Scientist: How does a helical binder hold on to a patch made mostly of strands, where aromatic rings lie among charged side chains and backbone groups need hydrogen-bond partners? That is the problem posed by this ubiquitin-like domain-containing protein from Caenorhabditis japonica.

The target sequence is HMSNEVFFEVRRQKSHYYLDAEEHQTVMDLKRMLAGITKVHSADTMELWKLDEEGGKTQLLHDNAQLSECGYSAQNAKVSFGNFI

The starting binder, a 93-residue minibinder, is MRELLEAEEERFMKIFYGIADGELSDEEFEEFTRRFFRIYDRLSREERKRLLRRFIRILEVIYRDVEETDEEELRGTILSLMIFLERMLKRLQ

Colleague: The binder meets that patch with its second and fourth helices. None of these designs has been made or tested; structures and binding effects alike are predictions.

Scientist: The first trial puts F29M and E73L into the binder. Which way does binding move?

Colleague: Downward, in the prediction. The binder's Phe29, in helix 2, originally packs on target His16, and its Glu73, in helix 4, on target Ser15. The variant has no reliable docked position, so its new contacts are unknown and neither substitution can be singled out.

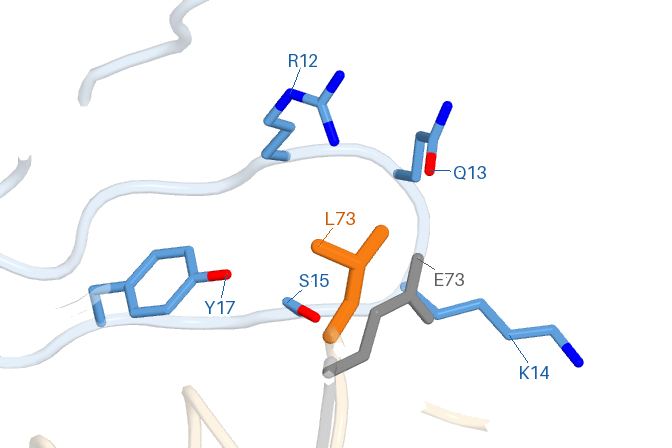
E73L near target Lys14, Ser15 and Tyr17, with the old side chain gray, the new one orange and target residues blue. Each close-up shows one of several predicted models, with close polar atoms joined by dashes; the text follows the consensus of the predictions, so the two can differ.

Scientist: What's the verdict on D26S with F29K?

Colleague: Unfavourable, with weaker predicted binding. In the starting binder, Asp26 hydrogen-bonds to target His16, and both it and Phe29 lie against that ring. With these helix 2 contacts altered together, the model cannot place the binder convincingly.

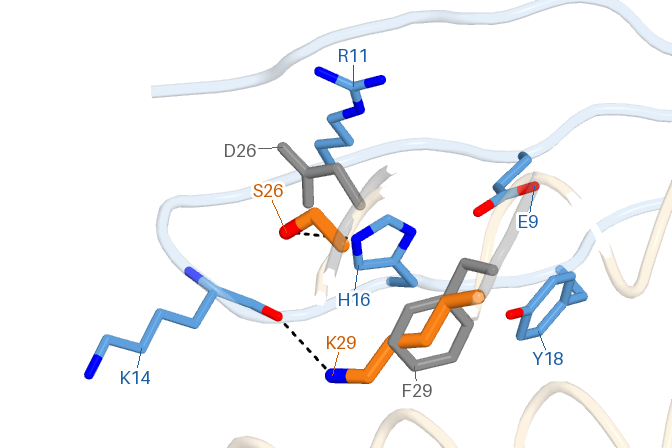
F29K and D26S beside target Arg11, Lys14 and His16.

Scientist: Would F29T alone hurt the binder's grip?

Colleague: Yes, it is predicted to weaken it, and the docking is again uncertain. Threonine is short and branched, so it probably cannot cover target His16 as phenylalanine does.

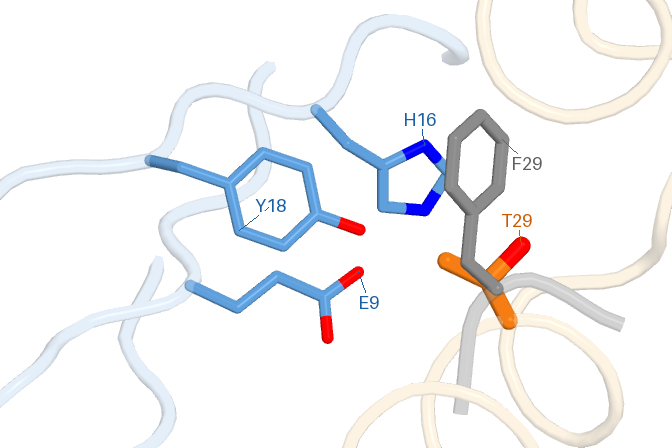
F29T with target Glu9, His16 and Tyr18.

Scientist: Rate L81V: helps, hurts, or neutral?

Colleague: It hurts, as modelled. The binder's Leu81 reaches from helix 4 to target Tyr18. Valine is one carbon shorter and less suited to a helix, either of which might explain why no dependable complex emerges.

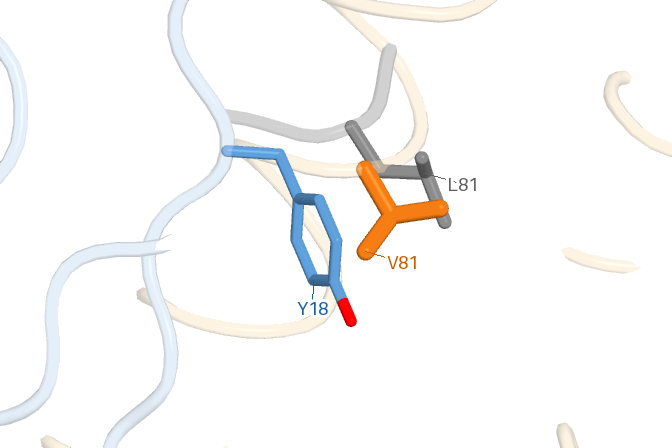
L81V next to target Tyr18.

Scientist: In which direction do S80G and R87E take binding?

Colleague: Predicted binding deteriorates, leaving no clear binding mode. In helix 4, binder Ser80 nestles against target Tyr17 and Ile37 and hydrogen-bonds to the Tyr18 backbone, while binder Arg87 forms a salt bridge with target Asp20. Glycine removes the hydroxyl, and glutamate would bring like charges together. Either could be responsible.

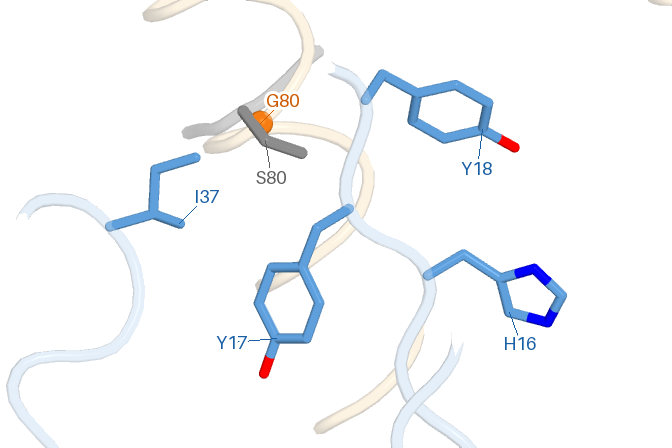
S80G among target His16, Tyr17, Tyr18 and Ile37.

Scientist: And the verdict on D41G with T77Q?

Colleague: Favourable: computed binding improves, and this becomes the running best. Binder Thr77, in helix 4, touches target His16 and hydrogen-bonds to its backbone. The longer Gln77 keeps that bond and spreads across Ser15, His16 and Tyr17. Binder Thr33 and Glu73 also gain hydrogen bonds to target Tyr18 and Ser15, respectively. Wider coverage of the strand is a plausible cause, since binder position 41 makes no lasting contact before or after, but the two substitutions are not separated.

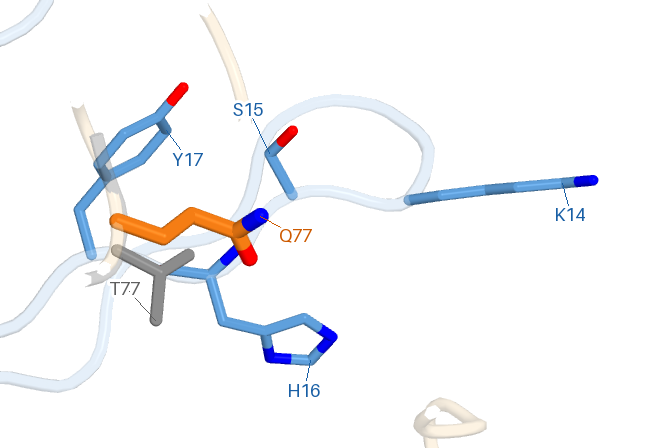
T77Q alongside target Ser15, His16 and Tyr17.

Scientist: Would adding D26S and G41N to that design loosen its grip?

Colleague: Yes, weaker binding is expected. Binder Ser26 keeps the aspartate's hydrogen bond to target His16, Asn41 only grazes target Ala77 from helix 2, and Thr33 picks up a bond to target Glu9. Those contacts do not account for the decline.

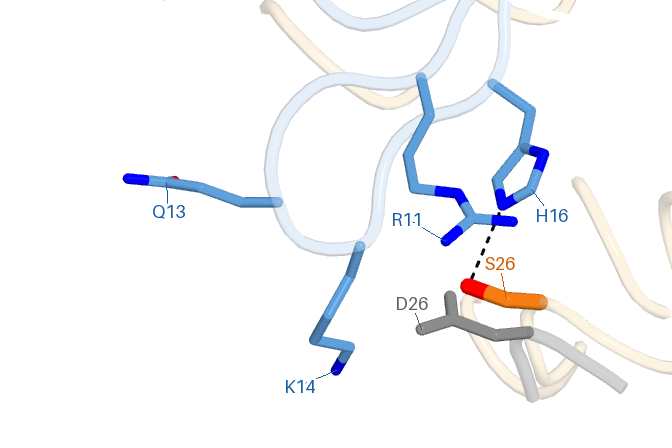
D26S near target Arg11, Lys14 and His16.

Scientist: How do you rate F29N with E72Q?

Colleague: The pair hurts predicted binding. Binder Asn29 still touches target His16 and hydrogen-bonds to Tyr18, while Thr33 switches its bond from that tyrosine to target Glu9. Binder Asp26 gains a salt bridge to target Arg11, and Glu30 meets target Phe81. Binder position 72 merely skims target Thr38, Lys39 and Val40 either way. The small amide may cover the histidine less well, and added polar contacts need not pay, since they replace bonds to water.

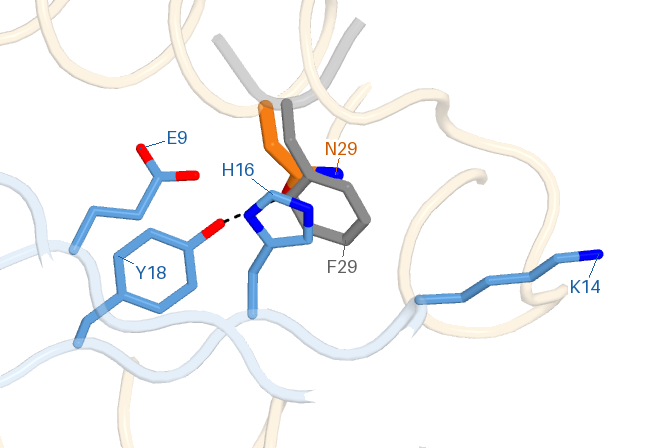
F29N with target Glu9, His16 and Tyr18.

Scientist: Which way does R34P shift binding?

Colleague: Downward, by the calculation. Neither residue at this binder position holds a steady target contact here, but proline lacks the backbone NH that a helix needs. It may distort helix 2: binder Asp26 loses its bond to target His16, and Thr33 trades target Tyr18 for Glu9.

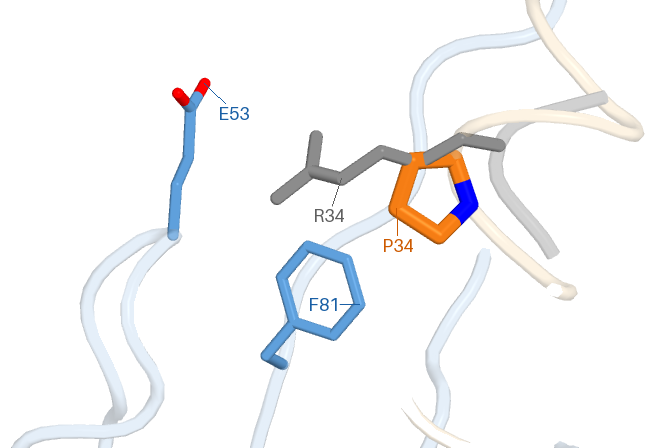
R34P near target Glu53 and Phe81.

Scientist: What's the verdict on D26E plus F37Y?

Colleague: Unfavourable, as predicted binding weakens. Binder Glu26 preserves the hydrogen bond to target His16. Further along helix 2, Phe37 rests on target Phe7, whereas Tyr37 only brushes Phe7 and Asn76, and binder Thr33 lets go of target Tyr18. The added hydroxyl may suit that nonpolar contact poorly, though the glutamate could contribute too.

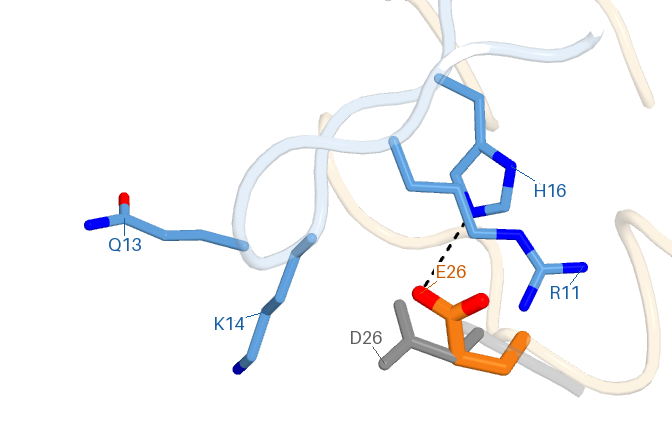
D26E beside target Arg11, Lys14 and His16.

Scientist: Would R75M and R91L, both in helix 4, hurt the grip?

Colleague: Yes, the model has it weakening. Binder Arg91 forms salt bridges with target Glu5, Asp20 and Glu22. Leucine still touches Glu5 but offers that acidic cluster no charge, which seems the likelier cause despite a new bond from binder Thr33 to target Glu9. Binder position 75 has no stable contact in either form.

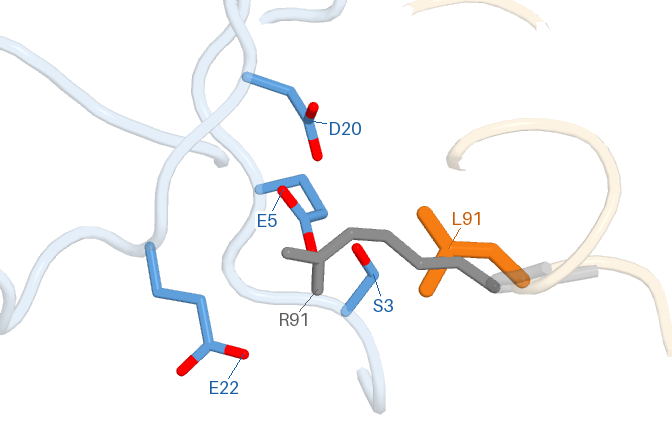
R91L facing target Glu5, Asp20 and Glu22.

Scientist: Rate D26S with F29K on the running best.

Colleague: It helps predicted binding, and both substitutions carry forward. Binder Ser26 hydrogen-bonds to target Arg11 as well as His16, and packs on the histidine. Binder Lys29 lies against His16 as phenylalanine did, while also bonding to the backbone of target Lys14. Binder Glu30 joins them at His16, Ser80 gains packing on target Tyr18, and Thr33 switches its bond from Tyr18 to Glu9. Binder Phe32 and Phe84 lose contact with target Tyr18 and Leu19, respectively.

This same pair weakens predicted binding in the starting design, so its value depends on D41G, T77Q or both. Perhaps Gln77 steadies the binder on the strand enough for the new polar contacts to form.

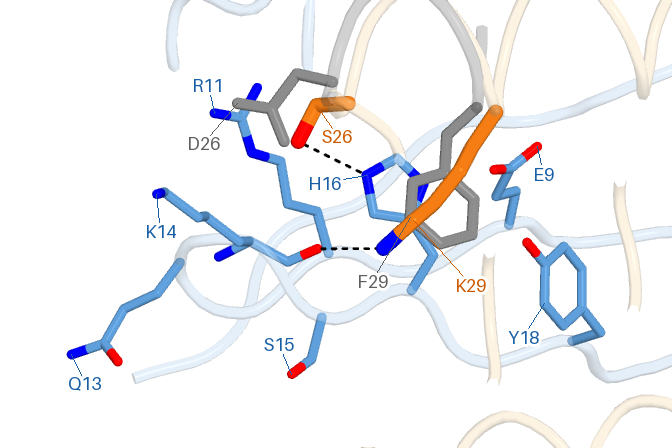
F29K and D26S around target Arg11, Lys14 and His16.

Scientist: In which direction does R75K move binding?

Colleague: It deteriorates in the prediction. Binder Arg75 sits near the like charge of target Lys39, and Lys75 has no persistent target contact. Easing that repulsion might seem useful, so the contacts leave this result unexplained.

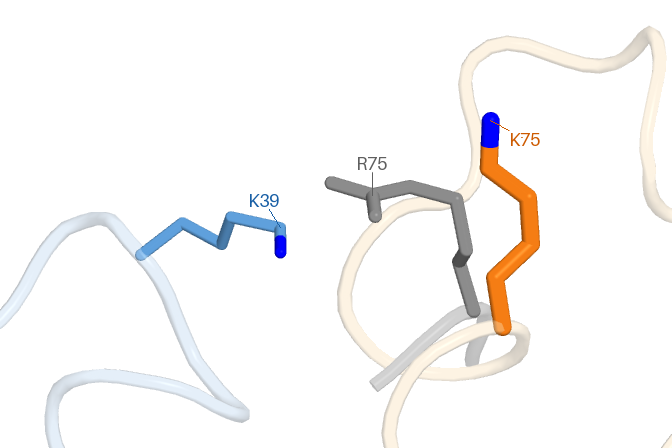
R75K near target Lys39.

Scientist: Your verdict on F84L?

Colleague: Favourable: modelled binding improves, giving a new running best. From helix 4, binder Leu84 packs on target Phe7, Tyr18 and Asp20, just as phenylalanine did. Binder Met88 now reaches target Phe7, while Thr33 moves off it. The smaller side chain may let the helix settle more closely, and an aromatic ring appears unnecessary here.

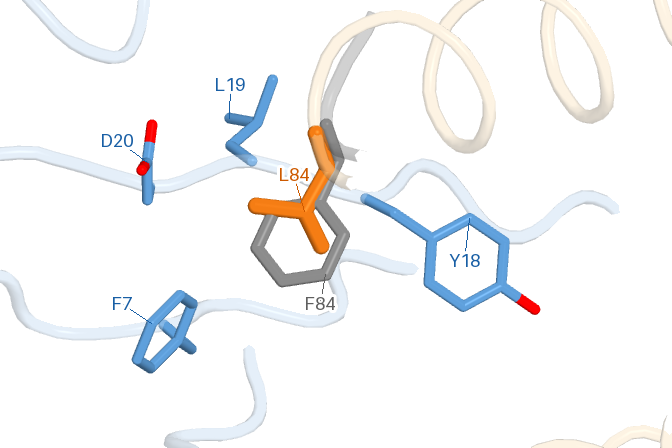
F84L against target Phe7, Tyr18 and Asp20.

Scientist: Would E72H hurt the grip?

Colleague: No, predicted binding holds about steady, and the running best stands. Neither glutamate nor histidine at this binder position engages the target consistently, so the lost negative charge seems to matter little.

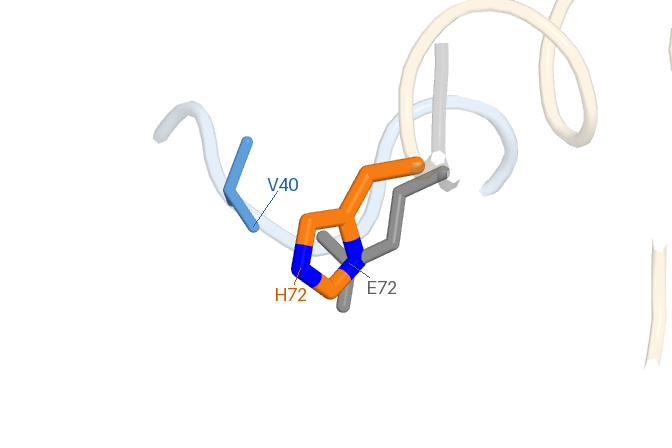
E72H near target Val40.

Scientist: Rate E72H combined with L74V.

Colleague: Neutral in the prediction, so neither is kept. Binder His72 now leans on target Val40 and Leu84 touches target Leu19, but Glu73 loses its hydrogen bond to target Ser15. These changes may offset each other. Binder position 74, also in helix 4, stays clear of the target.

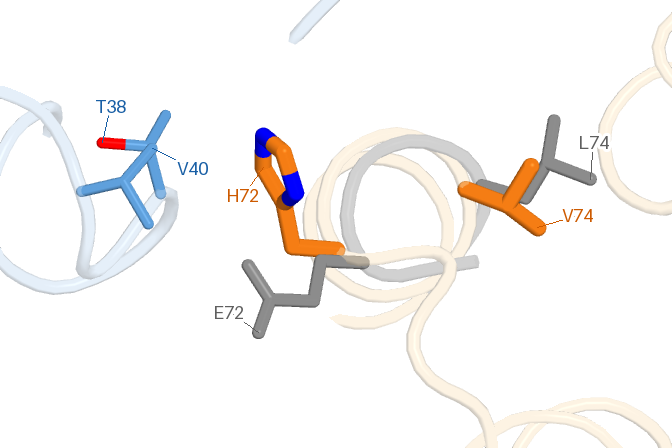
E72H and L74V, with target Thr38 and Val40.

Scientist: Which direction for I15V with D21E?

Colleague: No appreciable change is computed, and the running best stays. Both are conservative substitutions in the binder's first helix, with no regular target contact before or after.

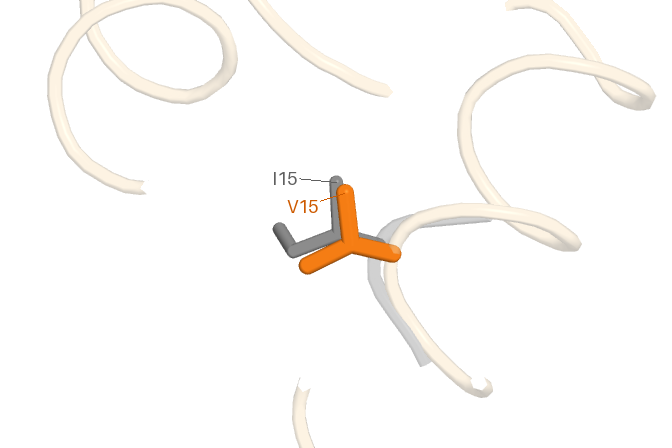
I15V, with no target residue close enough to be drawn.

Scientist: What's the verdict on E72H with K90A?

Colleague: Neutral: predicted binding is about the same, and the pair is not carried forward. Binder His72 again meets target Val40 while Glu73 gives up its bond to target Ser15. Binder position 90, near the end of helix 4, makes no sustained contact as lysine or alanine.

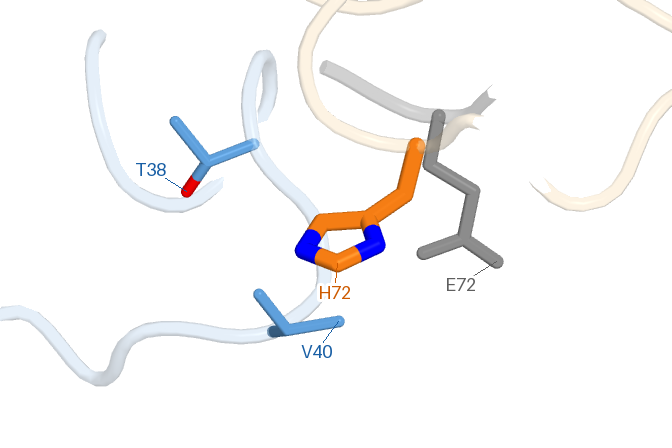
E72H beside target Thr38 and Val40.

Scientist: Which design is best overall?

Colleague: The one carrying D26S, F29K, D41G, T77Q and F84L. Its predicted binding is far better than the starting binder's, and its interface is modelled with confidence.

Its sequence is MRELLEAEEERFMKIFYGIADGELSSEEKEEFTRRFFRIYGRLSREERKRLLRRFIRILEVIYRDVEETDEEELRGQILSLMILLERMLKRLQ

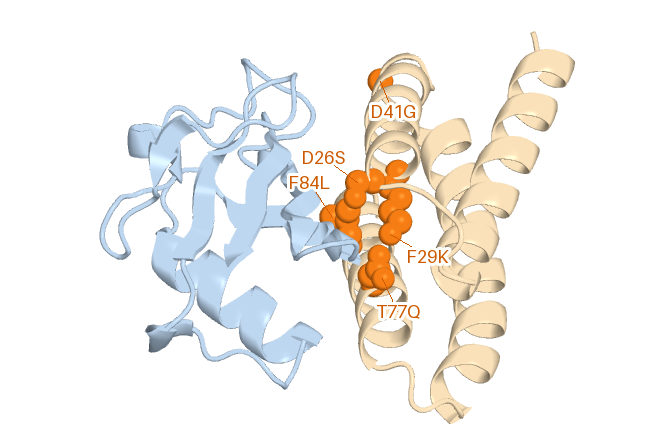
The whole final complex, with the target pale blue, the binder pale orange and side chains that differ from the start as orange spheres.

Scientist: So what does this target want from a binder?

Colleague: The predictions favor close coverage of the target's strand from Ser15 to Asp20. On binder helix 4, that means a long polar Gln77 and a small Ser80, both bonding to the target's backbone. With Gln77 and Gly41 in place, they also favor binder Ser26 and Lys29 around target His16, reaching to Arg11 and the Lys14 backbone.

For the target's Phe7 and Tyr18, they favor nonpolar partners: binder Phe37, Leu81, Leu84 and Met88, with leucine preferred to phenylalanine at 84. The acidic patch at target Glu5 and Asp20 appears to want positive charge, supplied by binder Arg87 and Arg91.

They argue against removing those charges, shortening binder Leu81, putting short side chains at binder position 29 or placing proline within helix 2, although some of that evidence comes from paired substitutions. Binder Arg75 is best retained, for reasons that remain unclear, while the substitutions tried at binder positions 15, 21, 72, 74 and 90 offer no predicted gain.